# Shaping a minibinder for a Sporosarcina phage-domain protein

The starting design is an 88-residue minibinder built from helices and strands, and the model cannot place it on its target with any confidence. That target is a conserved phage C-terminal domain-containing protein from Sporosarcina, possibly just one domain of it.

Target sequence: ELDVVSVIDYLNDKTTKQFNASSKATARLVTARLREGYSVFDCQKVIDTKAREWLDDPRWQKYLRPSTLFNATNFENYLEESRGIKSPASGPPKPFELDFSKGET

Starting binder: SEVEIIINLEEEHAERLRSKLREAREKGDLEARARLARLVLRQLEESDPREYGVSAEVVREALKTLDEAPKKIDIYFDEGELYFRVNN

Predicted structure:
């Protein structure tokens, strides 16, 4: 709870955005990472790492958001990146293409 | 435990799926919602889910839940991303 507020305040400070720590979706994502054993410091490292890369890029600054940064798979990859470990999935997740015809027949 | 899958769909496909999900919700058609959820999850399972920010194990568990207790899975859009959540 306090840790969630701390993480989201840090994100807002670094990105000059106004995400709401009381949002159920946002709180759920951050809480899940903390319950998995990651620290507030780990969350801050992810924020720093991706803000450094994406904040000044018009194509990617929109992905500096809780649903991207604290998604379980993304978070793990970005945290590895913050530690200097190369990760094949360091960018935003690519868009999935859906074939609607498979569900109609 | 709680399962959450978050996927970024290609824009045109997202709009089509959103429309289909809205229609199913307006009609109260749980079976249509389940079919749409399975459509997405099966195609994720057939691909490499890691490329899309999704765990393959989580996809398999969600498909199992759809077969056994489809009311427990909610599928919806939030800010352009598709969510799957297991409720209860």
């Amino acid at each position: 709870e306090l840790d969630v507020v701390s993480v989201i305040d840090y994100l807002n400070d670094k990105t000059t955005k106004q995400f709401n720590a009381s949002s159920k979706a946002t709180a759920r994502l951050v809480t899940a990472r903390l319950r998995e054993g990651y620290s507030v410091f780990d969350c801050q490292k992810v924020i720093d790492t991706k803000a450094r890369e994406w904040l000044d890029d018009p194509r990617w600054q929109k992905y500096l958001r809780p649903s991207t940064l604290f998604n379980a798979t993304n978070f793990e990859n970005y945290l590895e990146e913050s530690r200097g470990i190369k990760s094949p999935a360091s960018g935003p997740p690519k868009p999935f293409e859906l074939d609607f015809s498979k569900g109609e027949t | 435990s709680e399962v959450e899958i978050i996927i970024n769909l290609e824009e045109e496909h997202a709009e089509r799926l959103r429309s289909k999900l809205r229609e199913a919700r307006e009609k109260g058609d749980l079976e249509a919602r389940a079919r749409l959820a399975r459509l997405v999850l099966r195609q994720l399972e057939e691909s490499d889910p890691r490329e899309y920010g999704v765990s393959a194990e989580v996809v398999r568990e969600a498909l199992k839940t759809l077969d056994e207790a489809p009311k427990k899975i909610d599928i919806y859009f939030d800010e352009g991303e598709l969510y799957f959540r297991v409720n209860n």

Every structure and outcome here is a prediction model's reading of the interface, not a laboratory measurement. Each mutant is made from the running best and compared with it, and its changes carry forward only if it improves on that design.

## 1. What does L17E do in the binder's first helix?

Prediction: The change is predicted to diminish binding, so the starting design stays. Neither version has a reliable placement, which leaves no contacts to explain the cost of trading a hydrophobic leucine for a charged glutamate.

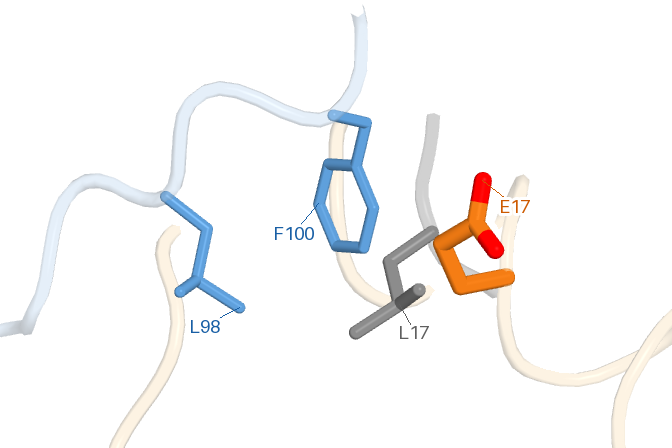
L17E with target L98 and F100, showing the old side chain in gray, the new one in orange and target residues in blue. In every panel, a dashed line is a polar contact in that particular model; some don't hold up in repeat predictions, and the text doesn't count them.

## 2. How does L9Y fare in a binder loop?

Prediction: Expected affinity stays about the same, and the change is dropped. Tyrosine brings an aromatic ring and a hydroxyl, but the binder still finds no definite seat on the target.

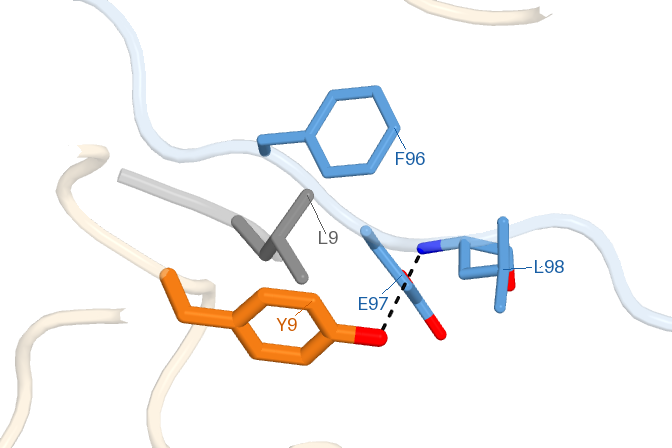
L9Y with target F96, E97 and L98.

## 3. What about E46Y in the second helix?

Prediction: Modelled binding hardly moves, so the binder keeps E46. Its position on the target is uncertain with either the acid or the aromatic ring.

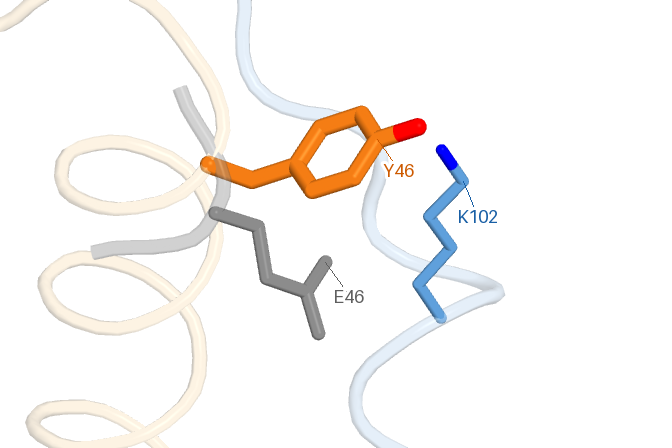
E46Y with target K102.

## 4. What do E4D, E10Y and R85L do together?

Prediction: Computed affinity is essentially unchanged, and none is kept. A shorter acid in the first strand, an aromatic in a loop and a leucine in the third strand leave the binder's placement unresolved.

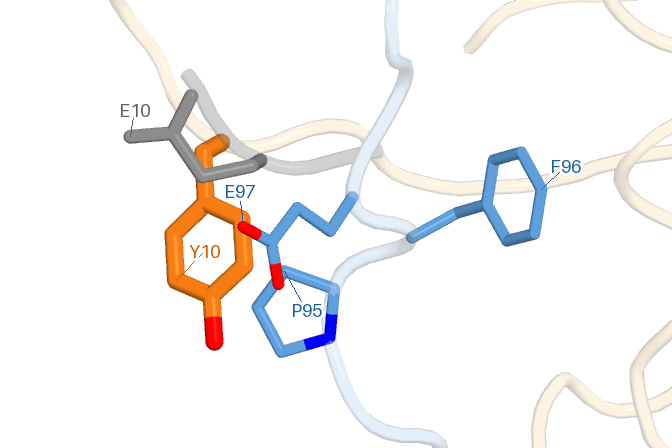
E10Y with target P95, F96 and E97.

## 5. What happens with Y76F and R85F?

Prediction: The pair is predicted to boost binding, making this mutant the running best. The binder now takes up a well-defined position. F76, in its second strand, rests against target K24, while F85, in its third, meets target R28 and L29.

Removing the binder's arginine may relieve repulsion from target R28, and phenyl rings suit both leucine and the hydrocarbon stems of basic side chains. Leucine at binder position 85 also removed that charge in mutant 4, however, so charge alone seems insufficient. Neither change can take sole credit.

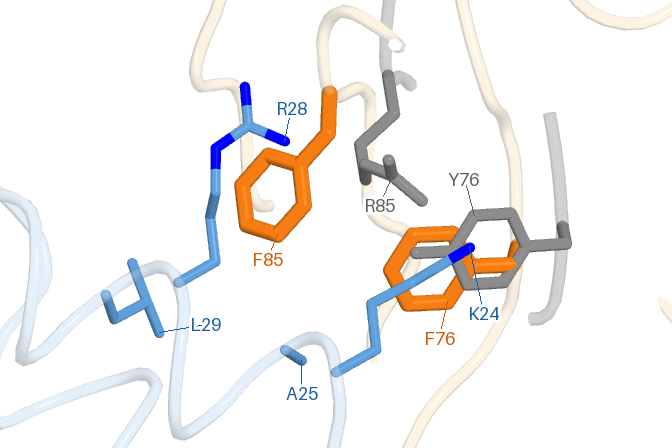
Y76F and R85F with target K24, A25, R28 and L29.

## 6. How does the binder respond to E2L and L9A?

Prediction: Modelled affinity decreases sharply, and both loop changes are discarded. Binder E2 has no consistent partner, whereas L9 lies against target F96. The mutant can no longer be placed reliably, plausibly because alanine is too small to cover that ring.

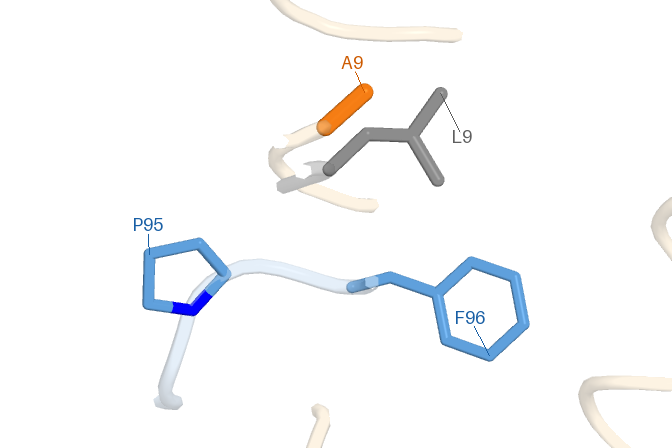
L9A with target P95 and F96.

## 7. What does D78G do in the second strand?

Prediction: Glycine is predicted to diminish binding, so the binder keeps D78. The aspartate touches target A25, while glycine has no lasting contact. Elsewhere, binder I7 gains contact with target F96, binder E4 loses target L29, and a hydrogen bond to target R28 passes from binder V86 to N87. Glycine's flexibility may also loosen the strand.

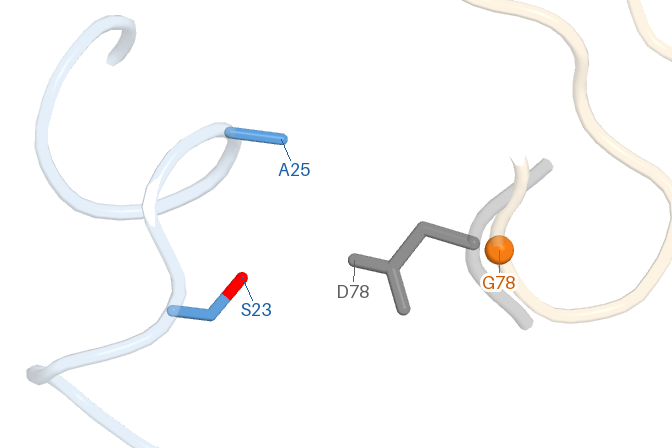
D78G with target S23 and A25.

## 8. What comes of combining E4R, N8W and D74E?

Prediction: Expected affinity decreases, and the running best stands. Beforehand, binder E4 touches target L29, forms a salt bridge with target R33 and hydrogen-bonds to the backbone of target A72. Binder N8 pairs backbones with target F96, and binder D74 forms a salt bridge with target K24.

The mutant has no dependable placement. An arginine facing target R33 is a plausible source of repulsion, though the bulky tryptophan or longer acid could contribute.

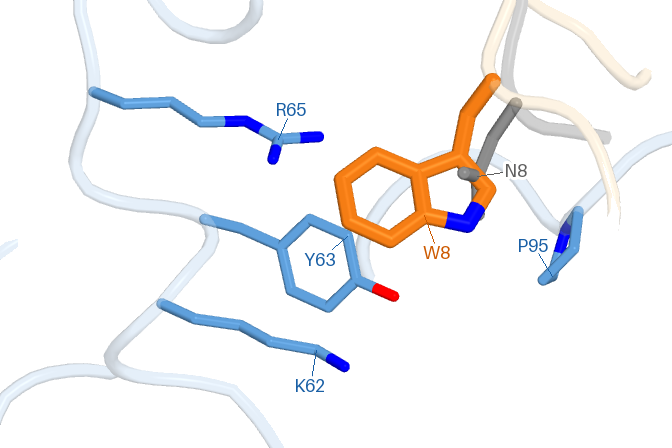
N8W with target K62, Y63, R65 and P95.

## 9. How does the loop change N8H fare?

Prediction: Binding is predicted to hold about level, and the change is not kept. Histidine preserves the backbone hydrogen bond with target F96, which needs no particular side chain, and adds contact with target P95. Binder I7 also reaches target F96, while binder I6 loses target S67.

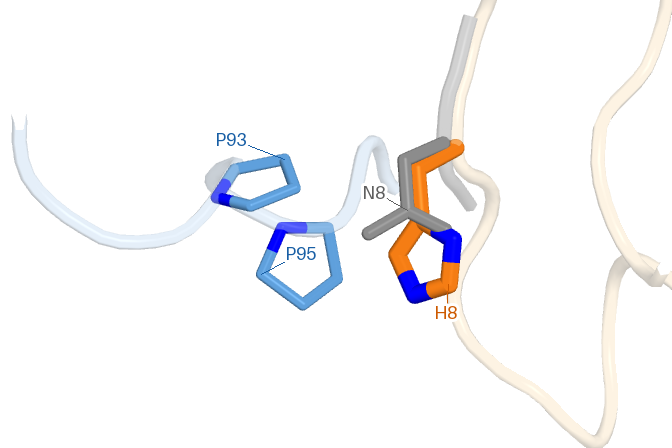
N8H with target P93 and P95.

## 10. What is the effect of R16M with F76L?

Prediction: There is little difference in modelled affinity, so neither carries forward. Binder position 16, in the first helix, leans on target F100 as either arginine or methionine. Binder L76 keeps the contact with target K24 and adds A25, suggesting that a ring is not essential here. New contacts elsewhere with target F96 and K102 may offset the loss of a salt bridge to target K24 and a hydrogen bond to target R28.

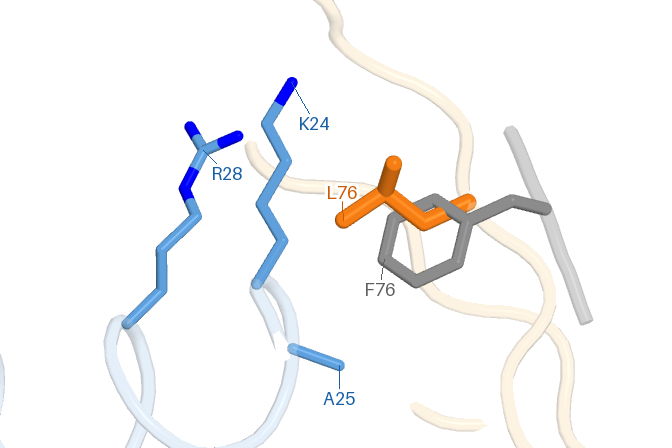
F76L with target K24, A25 and R28.

## 11. What do the charge reversals E10K and E81R do?

Prediction: They are predicted to diminish binding greatly, and both are dropped. In the running best, binder E10 pairs backbones with target F96, and binder E81, in the third strand, makes a salt bridge with target R65 and a hydrogen bond to target S67.

The mutant loses its defined position. Lysine could still make a backbone bond, so the likelier cause is the new arginine facing target R65.

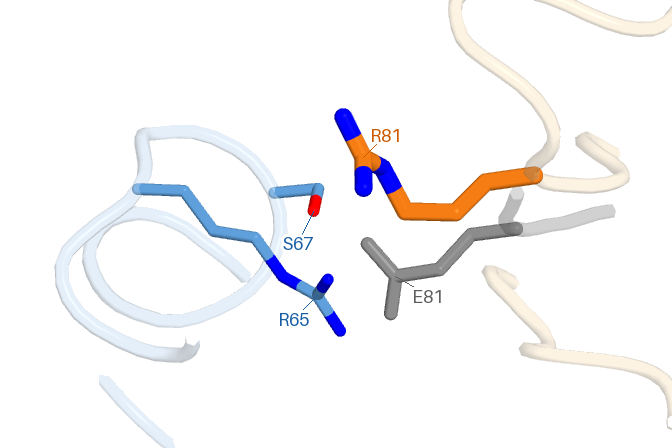
E81R with target R65 and S67.

## 12. What happens with E10M alone?

Prediction: Computed affinity increases, and E10M joins the running best. Methionine retains the backbone hydrogen bond with target F96 and also lies against target P95 and E97. Its flexible, nonpolar chain probably suits the proline ring and avoids putting one acid beside another. Binder Q43 also gains contact with target K102.

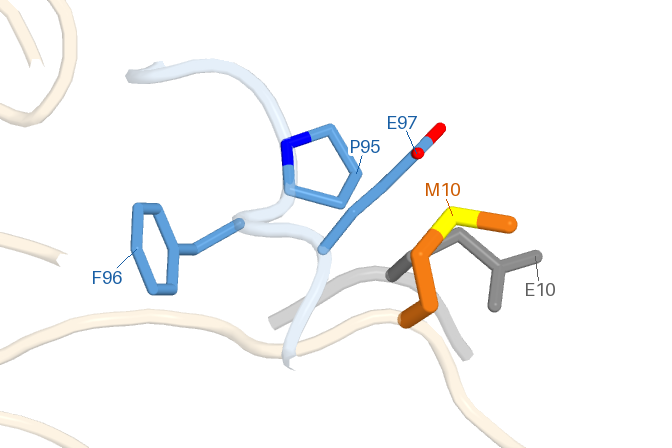
E10M with target P95, F96 and E97.

## 13. How do E4P and E81W affect the design?

Prediction: Modelled affinity decreases steeply, so neither is kept. The changes remove the acids that pair with target R33 and R65, and the binder's placement becomes uncertain. Proline may also disrupt the first strand because it lacks a backbone hydrogen bond donor, but these effects cannot be separated.

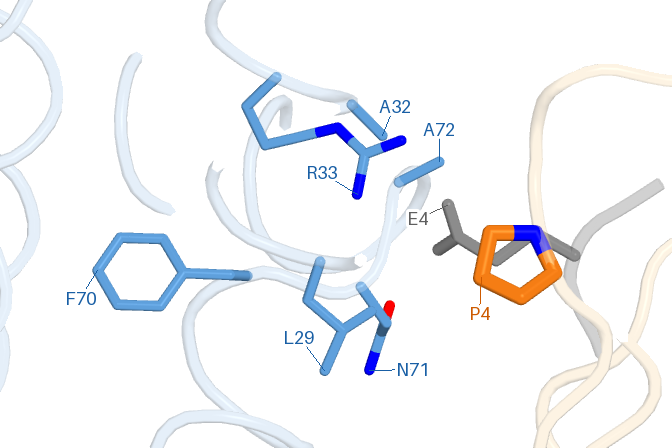
E4P, laid onto the earlier design's pose, with target L29, A32, R33, F70, N71 and A72.

## 14. What does swapping acid for amide in D78N do?

Prediction: This change is predicted to diminish binding severely, and binder D78 stays. Asparagine still touches target A25, although binder F76 loses its contact with target K24. That modest difference hardly explains so large a drop. Since glycine also fared worse here, a negative charge near target K24 may matter.

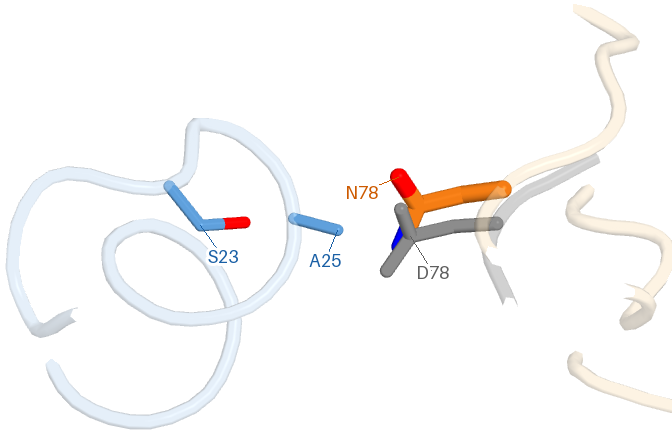
D78N with target S23 and A25.

## 15. What follows from E46I and F76Y?

Prediction: Expected affinity shows a large decrease, and both are discarded. Binder E46 only grazes target K102, whereas binder F76 sits against target K24 and A25. The mutant has no clear seat on the target. Restoring the starting tyrosine may force a hydroxyl into a snug spot, consistent with mutant 5, but E46I could share responsibility.

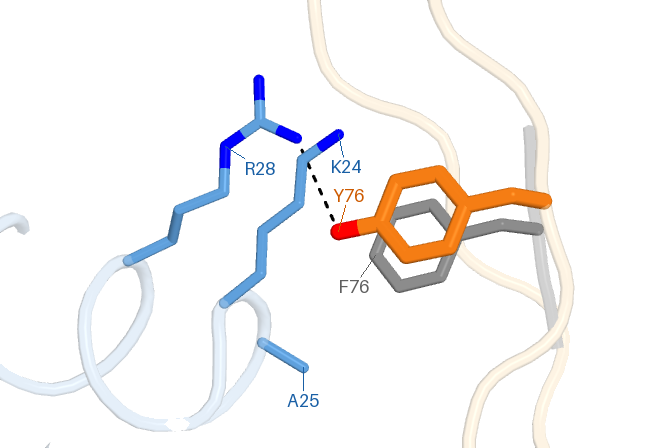
F76Y with target K24, A25 and R28.

## 16. What do H13S, L39F and D78E do together?

Prediction: The trio is predicted to boost binding and enters the running best. In the first helix, binder S13 gives up histidine's contacts with target E97 and F100, but still touches target L98 and hydrogen-bonds to its backbone. In the second helix, binder F39 keeps leucine's contacts with target L98 and F100 and extends to D99 and G103.

Binder E78 retains its charge and its contact with target A25, and its longer reach adds hydrogen bonds to target S23 and the A25 backbone. Elsewhere, binder L9 gains target L98, binder M10 settles against target F96, and binder L17 shifts from target F100 to L98. Closer packing and new hydrogen bonds may both help, though no change is tested alone.

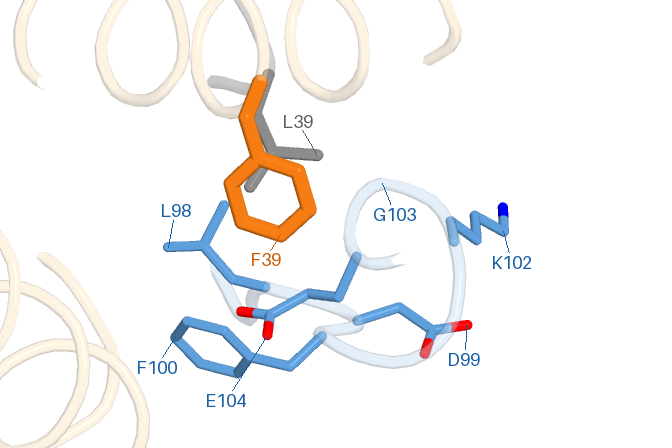
L39F with target L98, D99, F100, K102, G103 and E104.

## 17. How does the set I6V, N8H and R50K fare?

Prediction: Computed affinity decreases, leaving the running best in place. Binder I6, in the first strand, touches target L29, but the smaller valine meets target N71 instead. Binder H8 again keeps the backbone bond with target F96 and adds P95, and loop position 50 has no stable partner either way. Since N8H was neutral earlier, the lost hydrophobic contact at binder position 6 is the leading suspect.

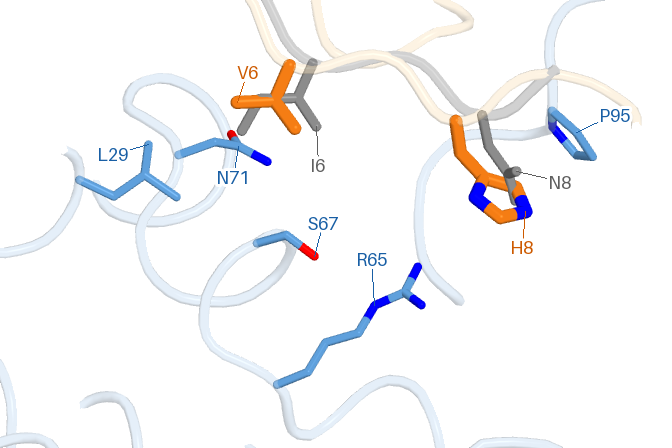
N8H and I6V with target L29, R65, S67, N71 and P95.

## 18. What does F85M do in the third strand?

Prediction: Methionine is predicted to diminish binding dramatically, so the binder keeps F85. The ring spans target A25, R28 and L29, while methionine reaches only R28. Binder E78 also loses its hydrogen bond to the target A25 backbone. A broad, rigid ring seems to cover this helix surface better than a flexible chain.

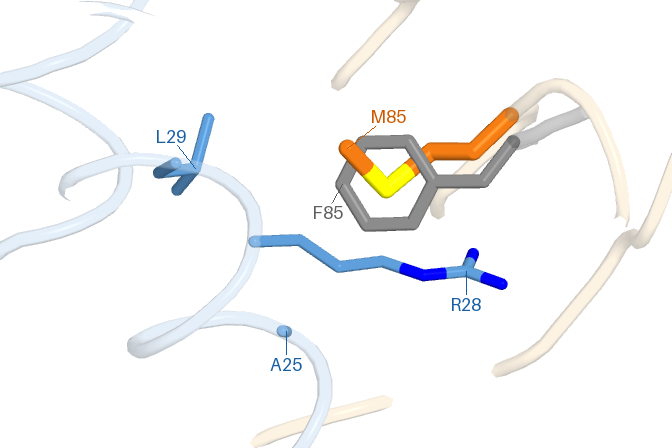
F85M with target A25, R28 and L29.

## 19. What is the effect of E79D in a loop?

Prediction: Modelled affinity increases, and the change is kept. Neither acid contacts the target consistently, so any explanation is indirect. Neighbouring binder E78 gains a hydrogen bond to the backbone of target K24, while binder F85 loses touch with target A25. The shorter side chain may adjust the loop in a way that positions E78 better.

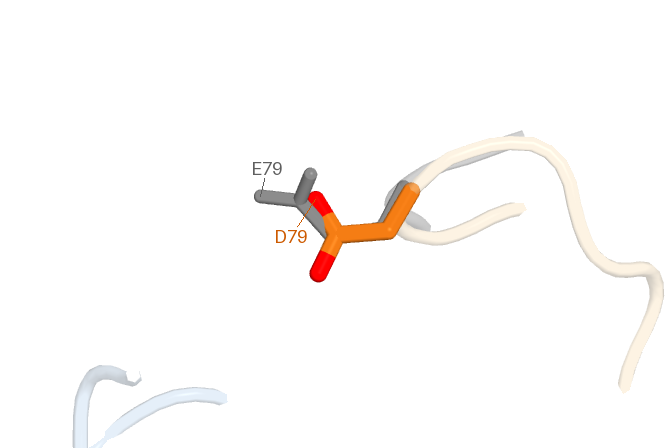
E79D, with no target residue close enough to be drawn.

## What this target wants from a binder

The best design overall is mutant 19, which carries E10M, H13S, L39F, Y76F, D78E, E79D and R85F. Its predicted binding is far better than that of the starting design, and its interface is modelled with confidence.

Final binder: SEVEIIINLMEESAERLRSKLREAREKGDLEARARLARFVLRQLEESDPREYGVSAEVVREALKTLDEAPKKIDIFFEDGELYFFVNN

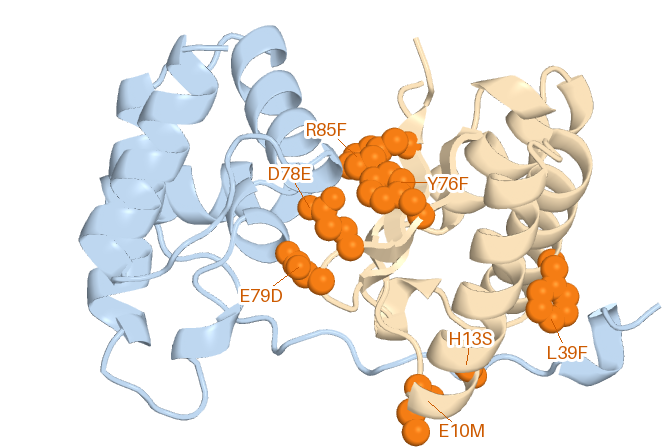
The final complex, with the target in pale blue, the binder in pale orange and side chains that differ from the start as orange spheres.

The predictions favor a binder that engages two regions. The first is the target's stretch from K94 to G103, which calls for backbone pairing and mostly nonpolar cover. Binder N8 and M10 hydrogen-bond to the backbone of target F96. Binder L9, M10, L17, F39, V40, L44 and Y52 between them cover target P95, F96, L98 and F100, and the small binder S13 bonds to the backbone of target L98.

The second is the target's basic, largely helical surface, where the predictions favor hydrophobic side chains surrounded by acids. Binder I6 and F85 cover target L29, with phenylalanine clearly preferred over methionine at 85. Binder position 76 meets target K24 and A25, and appears to accept phenylalanine or leucine. Binder E4, D74 and E81 pair with target R33, K24 and R65 respectively, while binder E78 hydrogen-bonds to target S23 and the backbone just beyond it.

The predictions argue against replacing the acid at binder position 78 with glycine or asparagine, or giving up the ring at 85. With less certainty, because the changes came in groups, they also disfavor removing or reversing the binder's charges at 4 and 81, shrinking its hydrophobic residues at 6 and 9, and restoring the hydroxyl at 76.